# Shaping a minibinder against a Kaiserbacteria cold-shock domain protein

The target is a protein from Candidatus Kaiserbacteria that contains a cold-shock domain (CSD), and the sequence here may be just one domain of it.

Target: MALERGVVKFFNDEKGYGFLITGEDEELFFHRRNGREVTQAADGALSLSYEPLPKGTCPKTYRTVLFERGRDAKGPVAERWGFDPNPKPCIKINWKGQGGHKYWPKVARPGST

Starting minibinder, 90 residues: SGFDLEEIGKVIKENTEDFELSEKVFNEVVEKVKELQKQGKSEEEIMDFALEFYNKKLEEAENDPALYESLFQQAMYFLHLMAEQYKKNQ

Predicted starting complex, target first:
């Protein structure tokens, strides 16, 4: 499967799931149990291995990830995902005006929500 | 201008992975924002500066993955919080 890039929009550690956001303003569900170690081939190609990430993994907001796209009855999902060892811009950071960044994630302030 | 840089710094320190890796960049942008405030720059001009500043720093960090991740998280918080404060100030 082709790997796509996304950014963690949020992750609920107690429930073990969250949503990714892509450069196309799409949100995908992802779950801790589907996290995988990433391997890099000699030619630099990245792939998701069969090795699961540690059970306590808690991806931080805005962490860059690689994922395999899927879909279930509830909508788009990241069927497998992993931490991007060679992160690249996959969403634009832009605040400007009414025509600001389409994909600007909302972030709760510490201690206010 | 009306940016609360202390509040922004608190959020970044609490939410950025390995903040010590990107801390120098944070200190630099804060000093530059303060300088622009003293020059009488508008909030929009300062946010445009911060956007260009972080995009350049991220480009410079493209071959340092740990720094890139810390810096990207910092940039997202910094710019989001500036935009949020800007809206409140209107």
């Amino acid at each position: 499967m082709a790997l796509e890039r996304g950014v963690v929009k949020f992750f609920n550690d107690e429930k073990g799931y969250g949503f990714l956001i892509t450069g196309e303003d799409e949100e995908l569900f992802f779950h801790r149990r589907n996290g995988r170690e990433v391997t890099q081939a000699a030619d630099g190609a990245l792939s998701l291995s069969y090795e699961p990430l540690p059970k306590g993994t808690c991806p931080k907001t805005y962490r860059t990830v690689l994922f395999e796209r899927g879909r279930d009855a509830k909508g788009p999902v990241a069927e497998r995902w992993g931490f991007d060892p060679n992160p690249k811009p996959c969403i634009k950071i832009n605040w400007k005006g009414q025509g600001g960044h389409k994909y600007w994630p909302k972030v709760a302030r510490p201690g206010s929500t | 201008s009306g940016f609360d840089l202390e509040e922004i710094g608190k959020v970044i320190k609490e939410n950025t992975e390995d903040f010590e890796l990107s801390e120098k960049v944070f200190n630099e942008v804060v000093e530059k924002v303060k300088e622009l405030q003293k020059q009488g720059k508008s909030e929009e001009e300062i946010m445009d500066f911060a956007l260009e500043f972080y995009n350049k720093k991220l480009e410079e960090a493209e071959n340092d993955p740990a720094l890139y991740e810390s810096l990207f998280q910092q940039a997202m918080y910094f710019l989001h919080l500036m935009a949020e404060q800007y809206k409140k100030n209107q």

The site is mostly loops. It includes the target's Val7, the segment from Lys60 to Thr64, and much of the stretch from Pro85 to Pro110. The binder meets it with helices 3 and 4, plus helix 1 and a loop. Every structure and outcome here is computed, and none rests on a binding measurement. Substitutions are always in the binder, and each round is compared with the current lead, initially the starting design.

## The polar edge and its neighbours

Round 1 tries Glu17→His + Glu69→Ser. Both glutamates form salt bridges with the target's Arg63; Glu17 also touches Lys60, and Glu69 hydrogen-bonds to Thr64. The pair ranks lower. His17 only rests against Arg63 and Ser69 hardly reaches it, so the lost polar pairings are the likely cost.

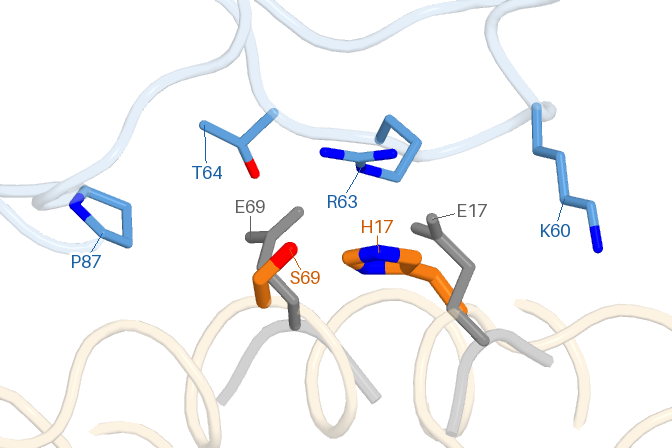
Glu69→Ser and Glu17→His near Lys60, Arg63 and Thr64, with old side chains in gray, new ones in orange and target residues in blue. The close-ups each come from a single predicted structure, whose polar contacts are dashed; the description keeps to bonds found in a majority of the models.

Round 2 brings Pro65→His + Leu81→Gln. Pro65 lies against the target's Pro85 and Pro87, while Leu81 has no regular partner. The ranking is essentially unchanged, and the lead stays. His65 adds hydrogen bonds to Asn86 and the Pro85 backbone, which may be worth little if water could serve equally well.

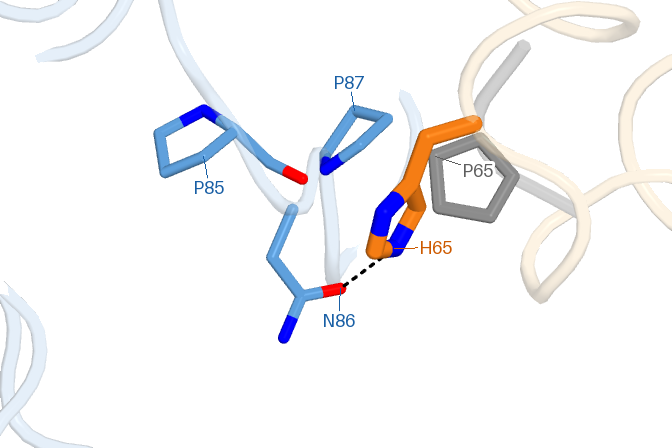
Pro65→His beside the target's Pro85, Asn86 and Pro87.

Round 3 is Met47→His + Tyr77→Leu. Met47 touches the target's Trp95 and bonds to it through its own backbone; Tyr77 sits against Tyr62 and Val107. This design underperforms in silico. Both new residues keep those partners, but leucine offers less surface, and the binder's Leu51 loses Trp95. Either substitution could be responsible.

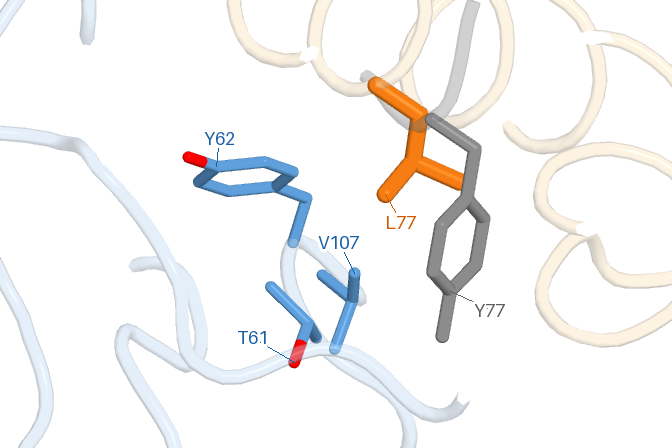
Tyr77→Leu with the target's Thr61, Tyr62 and Val107.

In round 4, Glu17→Asp + Glu69→Gln replaces the two acids paired with the target's Arg63. The modelled interface improves, and this becomes the current lead. Asp17 forms salt bridges with both Lys60 and Arg63. Gln69 gives up its salt bridge but keeps the Thr64 bonds and adds one to the Tyr62 backbone. A better-placed charge and an amide that can donate to backbone may both help.

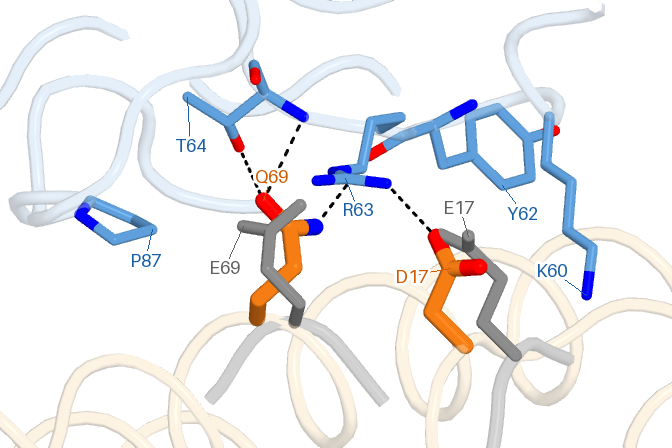
Glu69→Gln and Glu17→Asp among the target's Lys60, Tyr62, Arg63 and Thr64.

Round 5 tests Gln69→Leu + Ala75→Pro, changing the amide bonded to the target's Tyr62 and Thr64 and an alanine that grazes Ile93. The result is predicted to bind far worse. Leu69 touches only Arg63 and cannot make those bonds. Proline probably also strains helix 4, so the blame cannot be divided.

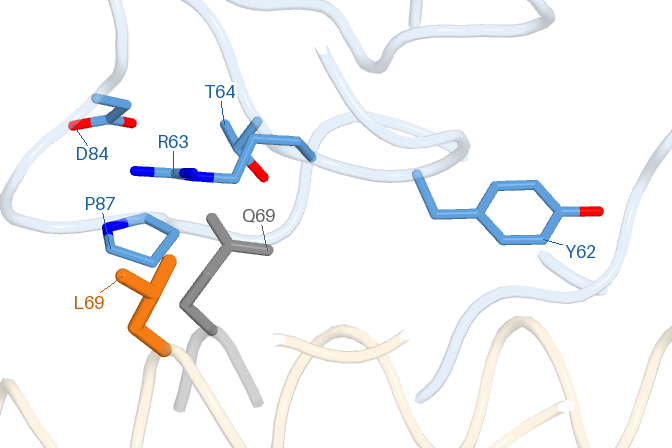
Gln69→Leu near the target's Tyr62, Arg63 and Thr64.

## The hydrophobic centre and its flanks

Round 6 combines Thr16→Ser + Met76→Glu. Thr16 brushes the target's Lys60, and Met76 nestles among Tyr62, Ile93 and Trp104. The modelled interface deteriorates sharply. The binder shifts, Glu76 misses Trp104, and Asp17 loses its bridge to Lys60. With Ser16 behaving much like threonine, a charge in hydrophobic surroundings is the likelier cause.

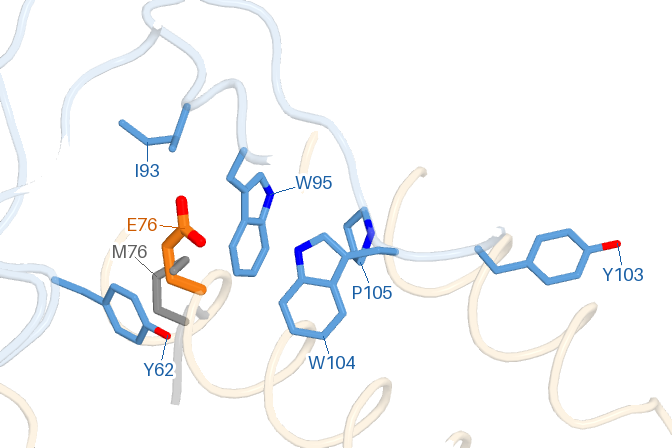
Met76→Glu amid the target's Tyr62, Ile93 and Trp104.

Round 7 makes Pro65→Tyr + Tyr68→Ala. In the current lead, Pro65 touches the target's Asn86, and Tyr68 lies along Pro87, Lys88 and Pro89. The design ranks lower. Tyr65 reaches Asn86 and Pro87, but Ala68 holds nothing, suggesting that the ring at 68 covers this proline-rich loop in a way its neighbour cannot.

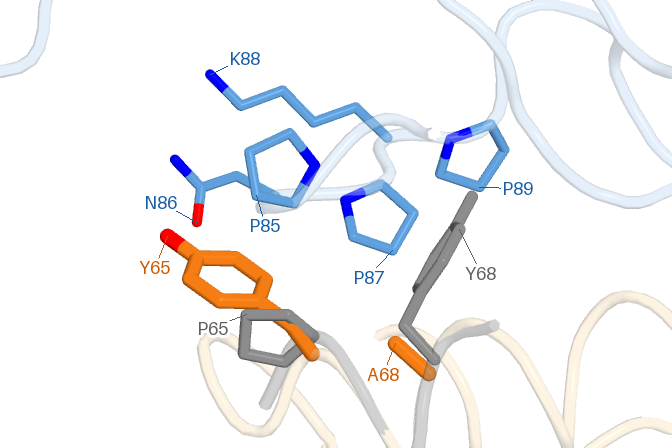
Pro65→Tyr and Tyr68→Ala along the target's loop from Pro85 to Pro89.

Asp17→Ser + Ala83→Val follows in round 8. Asp17 bridges the target's Lys60 and Arg63, whereas Ala83 has no lasting contact. Predicted binding is worse. Val83 finds Trp95, Tyr103 and Pro105, but Ser17 only skims Lys60, and the missing salt bridges plausibly outweigh the added packing.

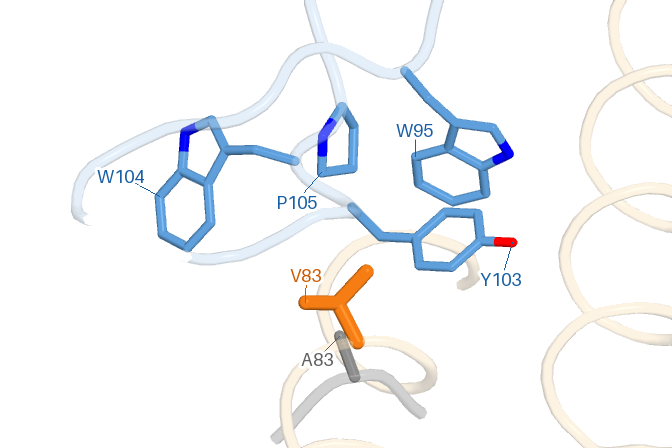
Ala83→Val beside the target's Trp95, Tyr103 and Pro105.

Round 9 introduces Gly9→Tyr + Phe72→Tyr. Gly9 makes no consistent contact, and Phe72 rests on the target's Val7 and Tyr62. The pair outperforms the current lead in silico and replaces it. Tyr72 meets Tyr62, Pro89 and Ile93 and hydrogen-bonds to the Ile91 backbone, presumably anchoring the ring. Tyr9 stays off the target, though replacing a glycine could steady helix 1.

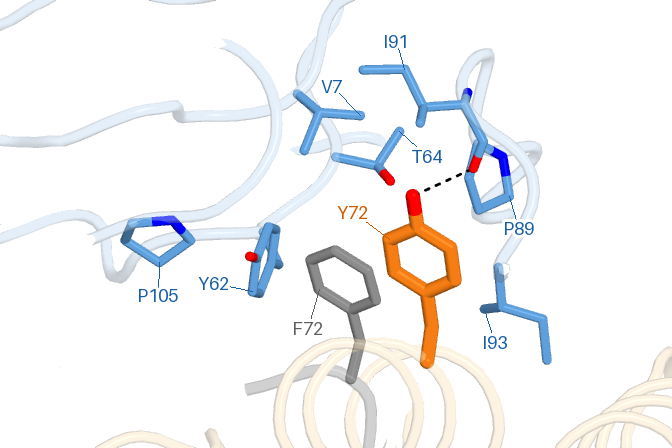
Phe72→Tyr surrounded by the target's Val7, Tyr62, Pro89, Ile91 and Ile93.

## Around Trp95 and the outer rim

Round 10 pairs Glu44→Asp + Leu79→Tyr. Glu44 touches the target's Trp95, and Leu79 lies along Ile93, Asn94 and Trp95. The design ranks much lower. Asp44 falls short of the target, Tyr79 contacts Trp104 instead, and the binder's Asp48 also loses Trp95. A shorter side chain and a rigid ring may together unsettle the hold on that tryptophan.

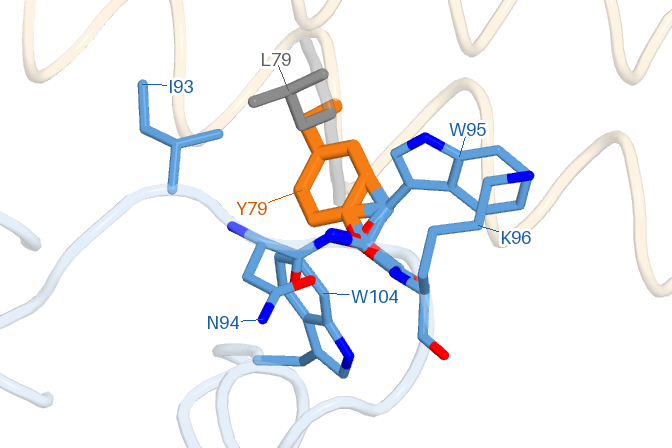
Leu79→Tyr near the target's Ile93, Asn94, Trp95 and Trp104.

Round 11 reverses charges with Glu7→Lys + Lys88→Glu. The binder's Glu7 only grazes the target's Arg109, and its Lys88 sits near that same positive charge. Predicted binding hardly moves, so neither is kept. Both new residues stay clear of the target; perhaps a weak attraction and a weak repulsion disappear together.

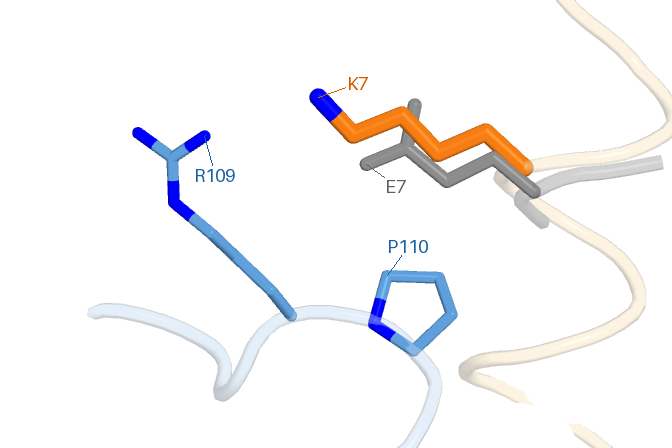
Glu7→Lys near the target's Arg109 and Pro110.

In round 12, Met47→Trp + Leu81→Tyr replaces residues touching the target's Trp95 and Val107, respectively. The modelled interface deteriorates. Trp47 keeps Trp95 and spreads from Val107 to Pro110, but the binder moves, Tyr81 has no partner, and Tyr72 loses its Ile91 bond. The extra bulk seems to gain contact at the expense of the central fit.

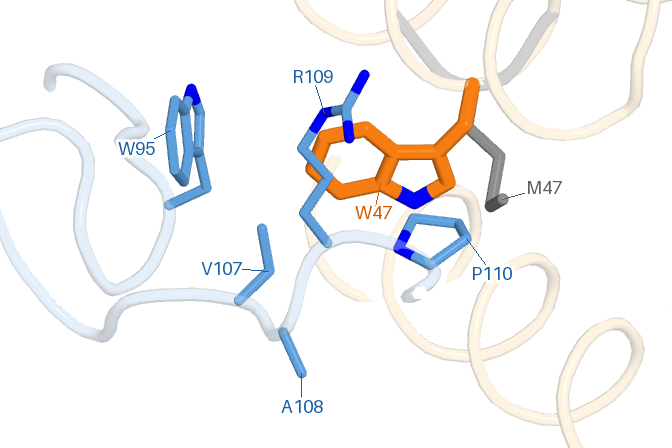
Met47→Trp, with the old binder laid onto the new pose, by the target's Trp95 and Val107 to Pro110.

Round 13 is Val11→Ile + Pro65→Ser. Val11 touches the target's Val107, while Pro65 now only skirts Pro85, Asn86 and Pro87. The design ranks level with the current lead, which stays. Ile11 meets Arg109, and Ser65 bonds to Asn86 and the Pro85 backbone. As with histidine, new bonds from position 65 bring no evident benefit.

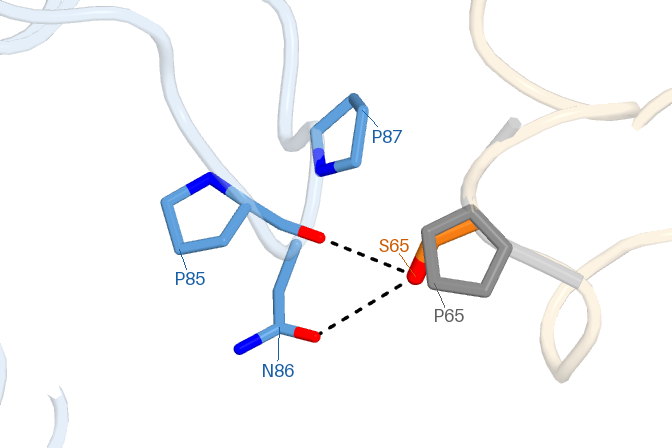
Pro65→Ser beside the target's Pro85, Asn86 and Pro87.

## The patch between Tyr62 and Trp104

Round 14 tries Gln69→Asn + Tyr77→Trp. Gln69 bonds to the target's backbone at Tyr62 and Thr64, and Tyr77 covers Thr61, Tyr62 and Pro105. This version is predicted to bind better and becomes the current lead. Trp77 spans Thr61, Tyr62 and Val107, the binder's His80 bonds to Tyr62, and Glu7 regains its salt bridge with Arg109. Asn69 keeps only a contact with Pro87, so the broader ring is the likelier contributor, and the bonds from 69 appear dispensable here.

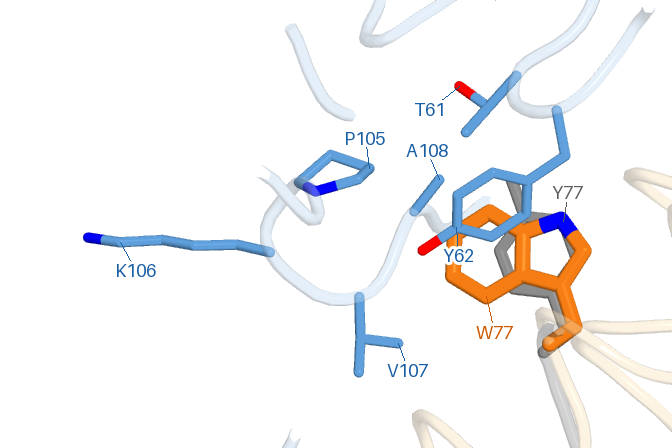
Tyr77→Trp with the target's Thr61, Tyr62, Pro105 and Val107.

Round 15 brings Glu14→Ile + Leu51→Phe. Glu14 leans on the target's Pro110, and Leu51 on Ile93 and Trp95. The pair underperforms badly in silico. Phe51 additionally reaches Trp104 and the Ile14 backbone bonds to Lys60, but the binder is displaced, and its Asn55 and Leu58 leave Ile93. The ring may be too large for this spot.

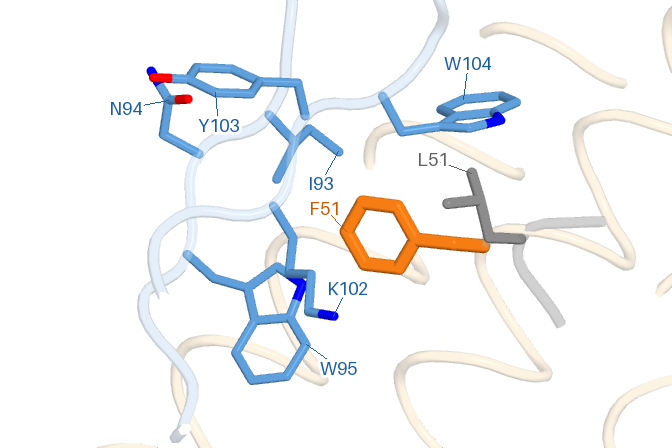
Leu51→Phe among the target's Ile93, Trp95 and Trp104.

Round 16 makes Glu14→Trp + Met76→Ile, changing the contact with the target's Pro110 and the methionine among Tyr62, Ile93 and Trp104. It ranks lower. Trp14 just brushes Lys60, while Ile76 trades Trp104 for Ile91. Glutamate at 76 also missed Trp104, so methionine's long, nonpolar reach may matter, although losing Glu14 could contribute.

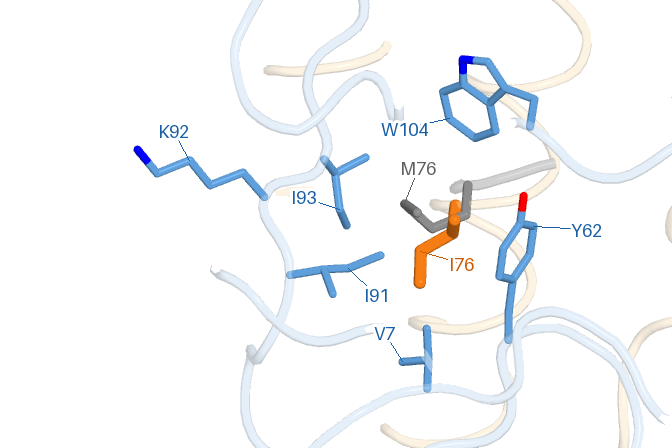
Met76→Ile among the target's Tyr62, Ile91, Ile93 and Trp104.

Tyr72→Met + Trp77→Thr comes in round 17. Both rings touch the target's Tyr62; Tyr72 also meets Val7, Pro89 and Ile93 and bonds to Ile91, while Trp77 covers Thr61 and Val107. Predicted binding is far worse. Met72 makes only glancing contacts and Thr77 keeps just Val107, probably leaving much of the hydrophobic patch uncovered.

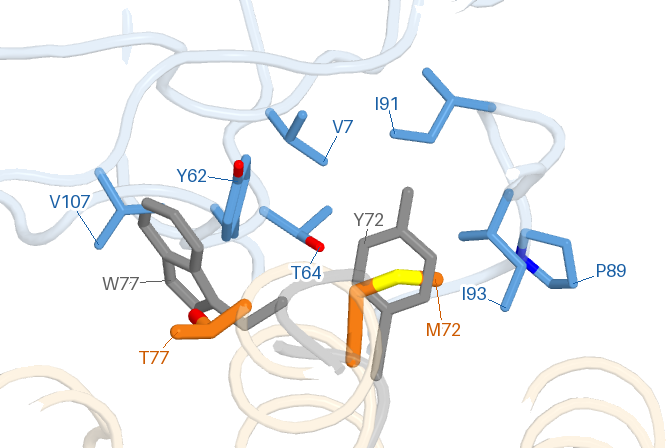
Tyr72→Met and Trp77→Thr around the target's Tyr62, Ile91, Ile93 and Val107.

Round 18 tests Leu51→Ile + Leu79→Arg, at leucines that both touch the target's Ile93 and Trp95. The modelled interface is about as good as before, and the lead stays. Ile51 keeps only Trp95. Arg79 lies along Ile93 and Trp95 and bonds to the backbone of Asn94 and Trp95, so its flexible stem may stand in for leucine where tyrosine did not.

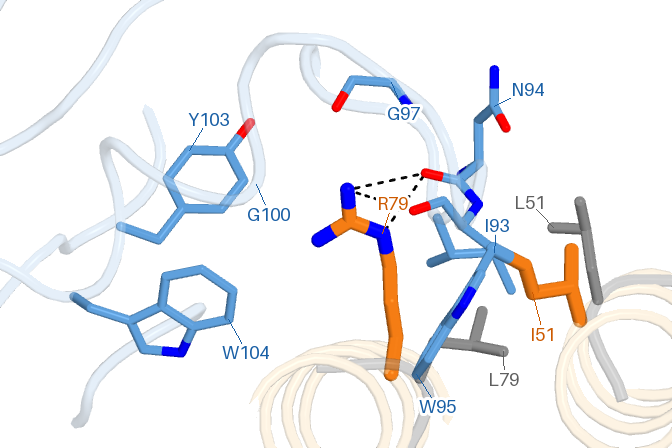
Leu79→Arg and Leu51→Ile by the target's Ile93, Asn94 and Trp95.

## The whole interface

The best design is the one from round 14, carrying Gly9→Tyr + Glu17→Asp + Glu69→Asn + Phe72→Tyr + Tyr77→Trp. It ranks far higher than the start, and its interface is predicted with confidence.

Final design: SGFDLEEIYKVIKENTDDFELSEKVFNEVVEKVKELQKQGKSEEEIMDFALEFYNKKLEEAENDPALYNSLYQQAMWFLHLMAEQYKKNQ

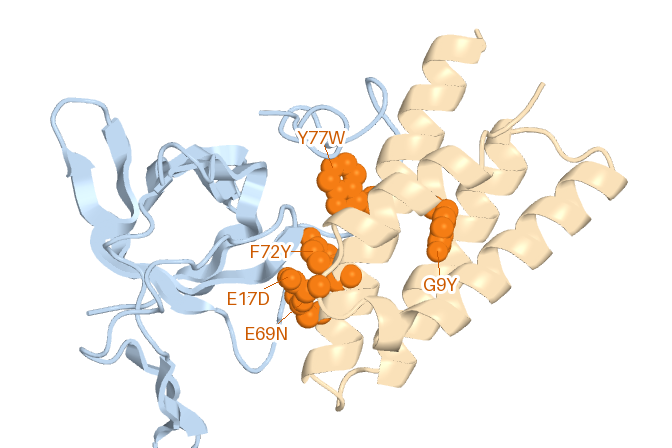
The final complex, with the target in pale blue, the binder in pale orange and side chains that differ from the start as orange spheres.

## What this target wants

Substitutions came in pairs, so preferences at single positions are inferences. The predictions favor a helix 4 that covers the target's Tyr62 and Ile93 with large side chains. That means tyrosine at binder position 72, bonded to the Ile91 backbone, methionine at 76 reaching Trp104, and tryptophan at 77 extending to Val107. Tyr68 covers the proline-rich loop, and His80 bonds to Tyr62.

Around the target's Ile93 and Trp95, the models prefer the binder's Glu44 and Met47, with non-aromatic side chains at 51 and 79. At the polar edge they favor aspartate at 17, facing Lys60 and Arg63, and an amide at 69. Position 65 accepts histidine or serine without gain.

The changes to avoid, by these predictions, are charge at 76, proline within helix 4, smaller residues at 68, 72 or 77, rings at 47, 51 or 79, and loss of the acids at 14 and 17. Added contacts do not pay in these models when they come with a displaced binder.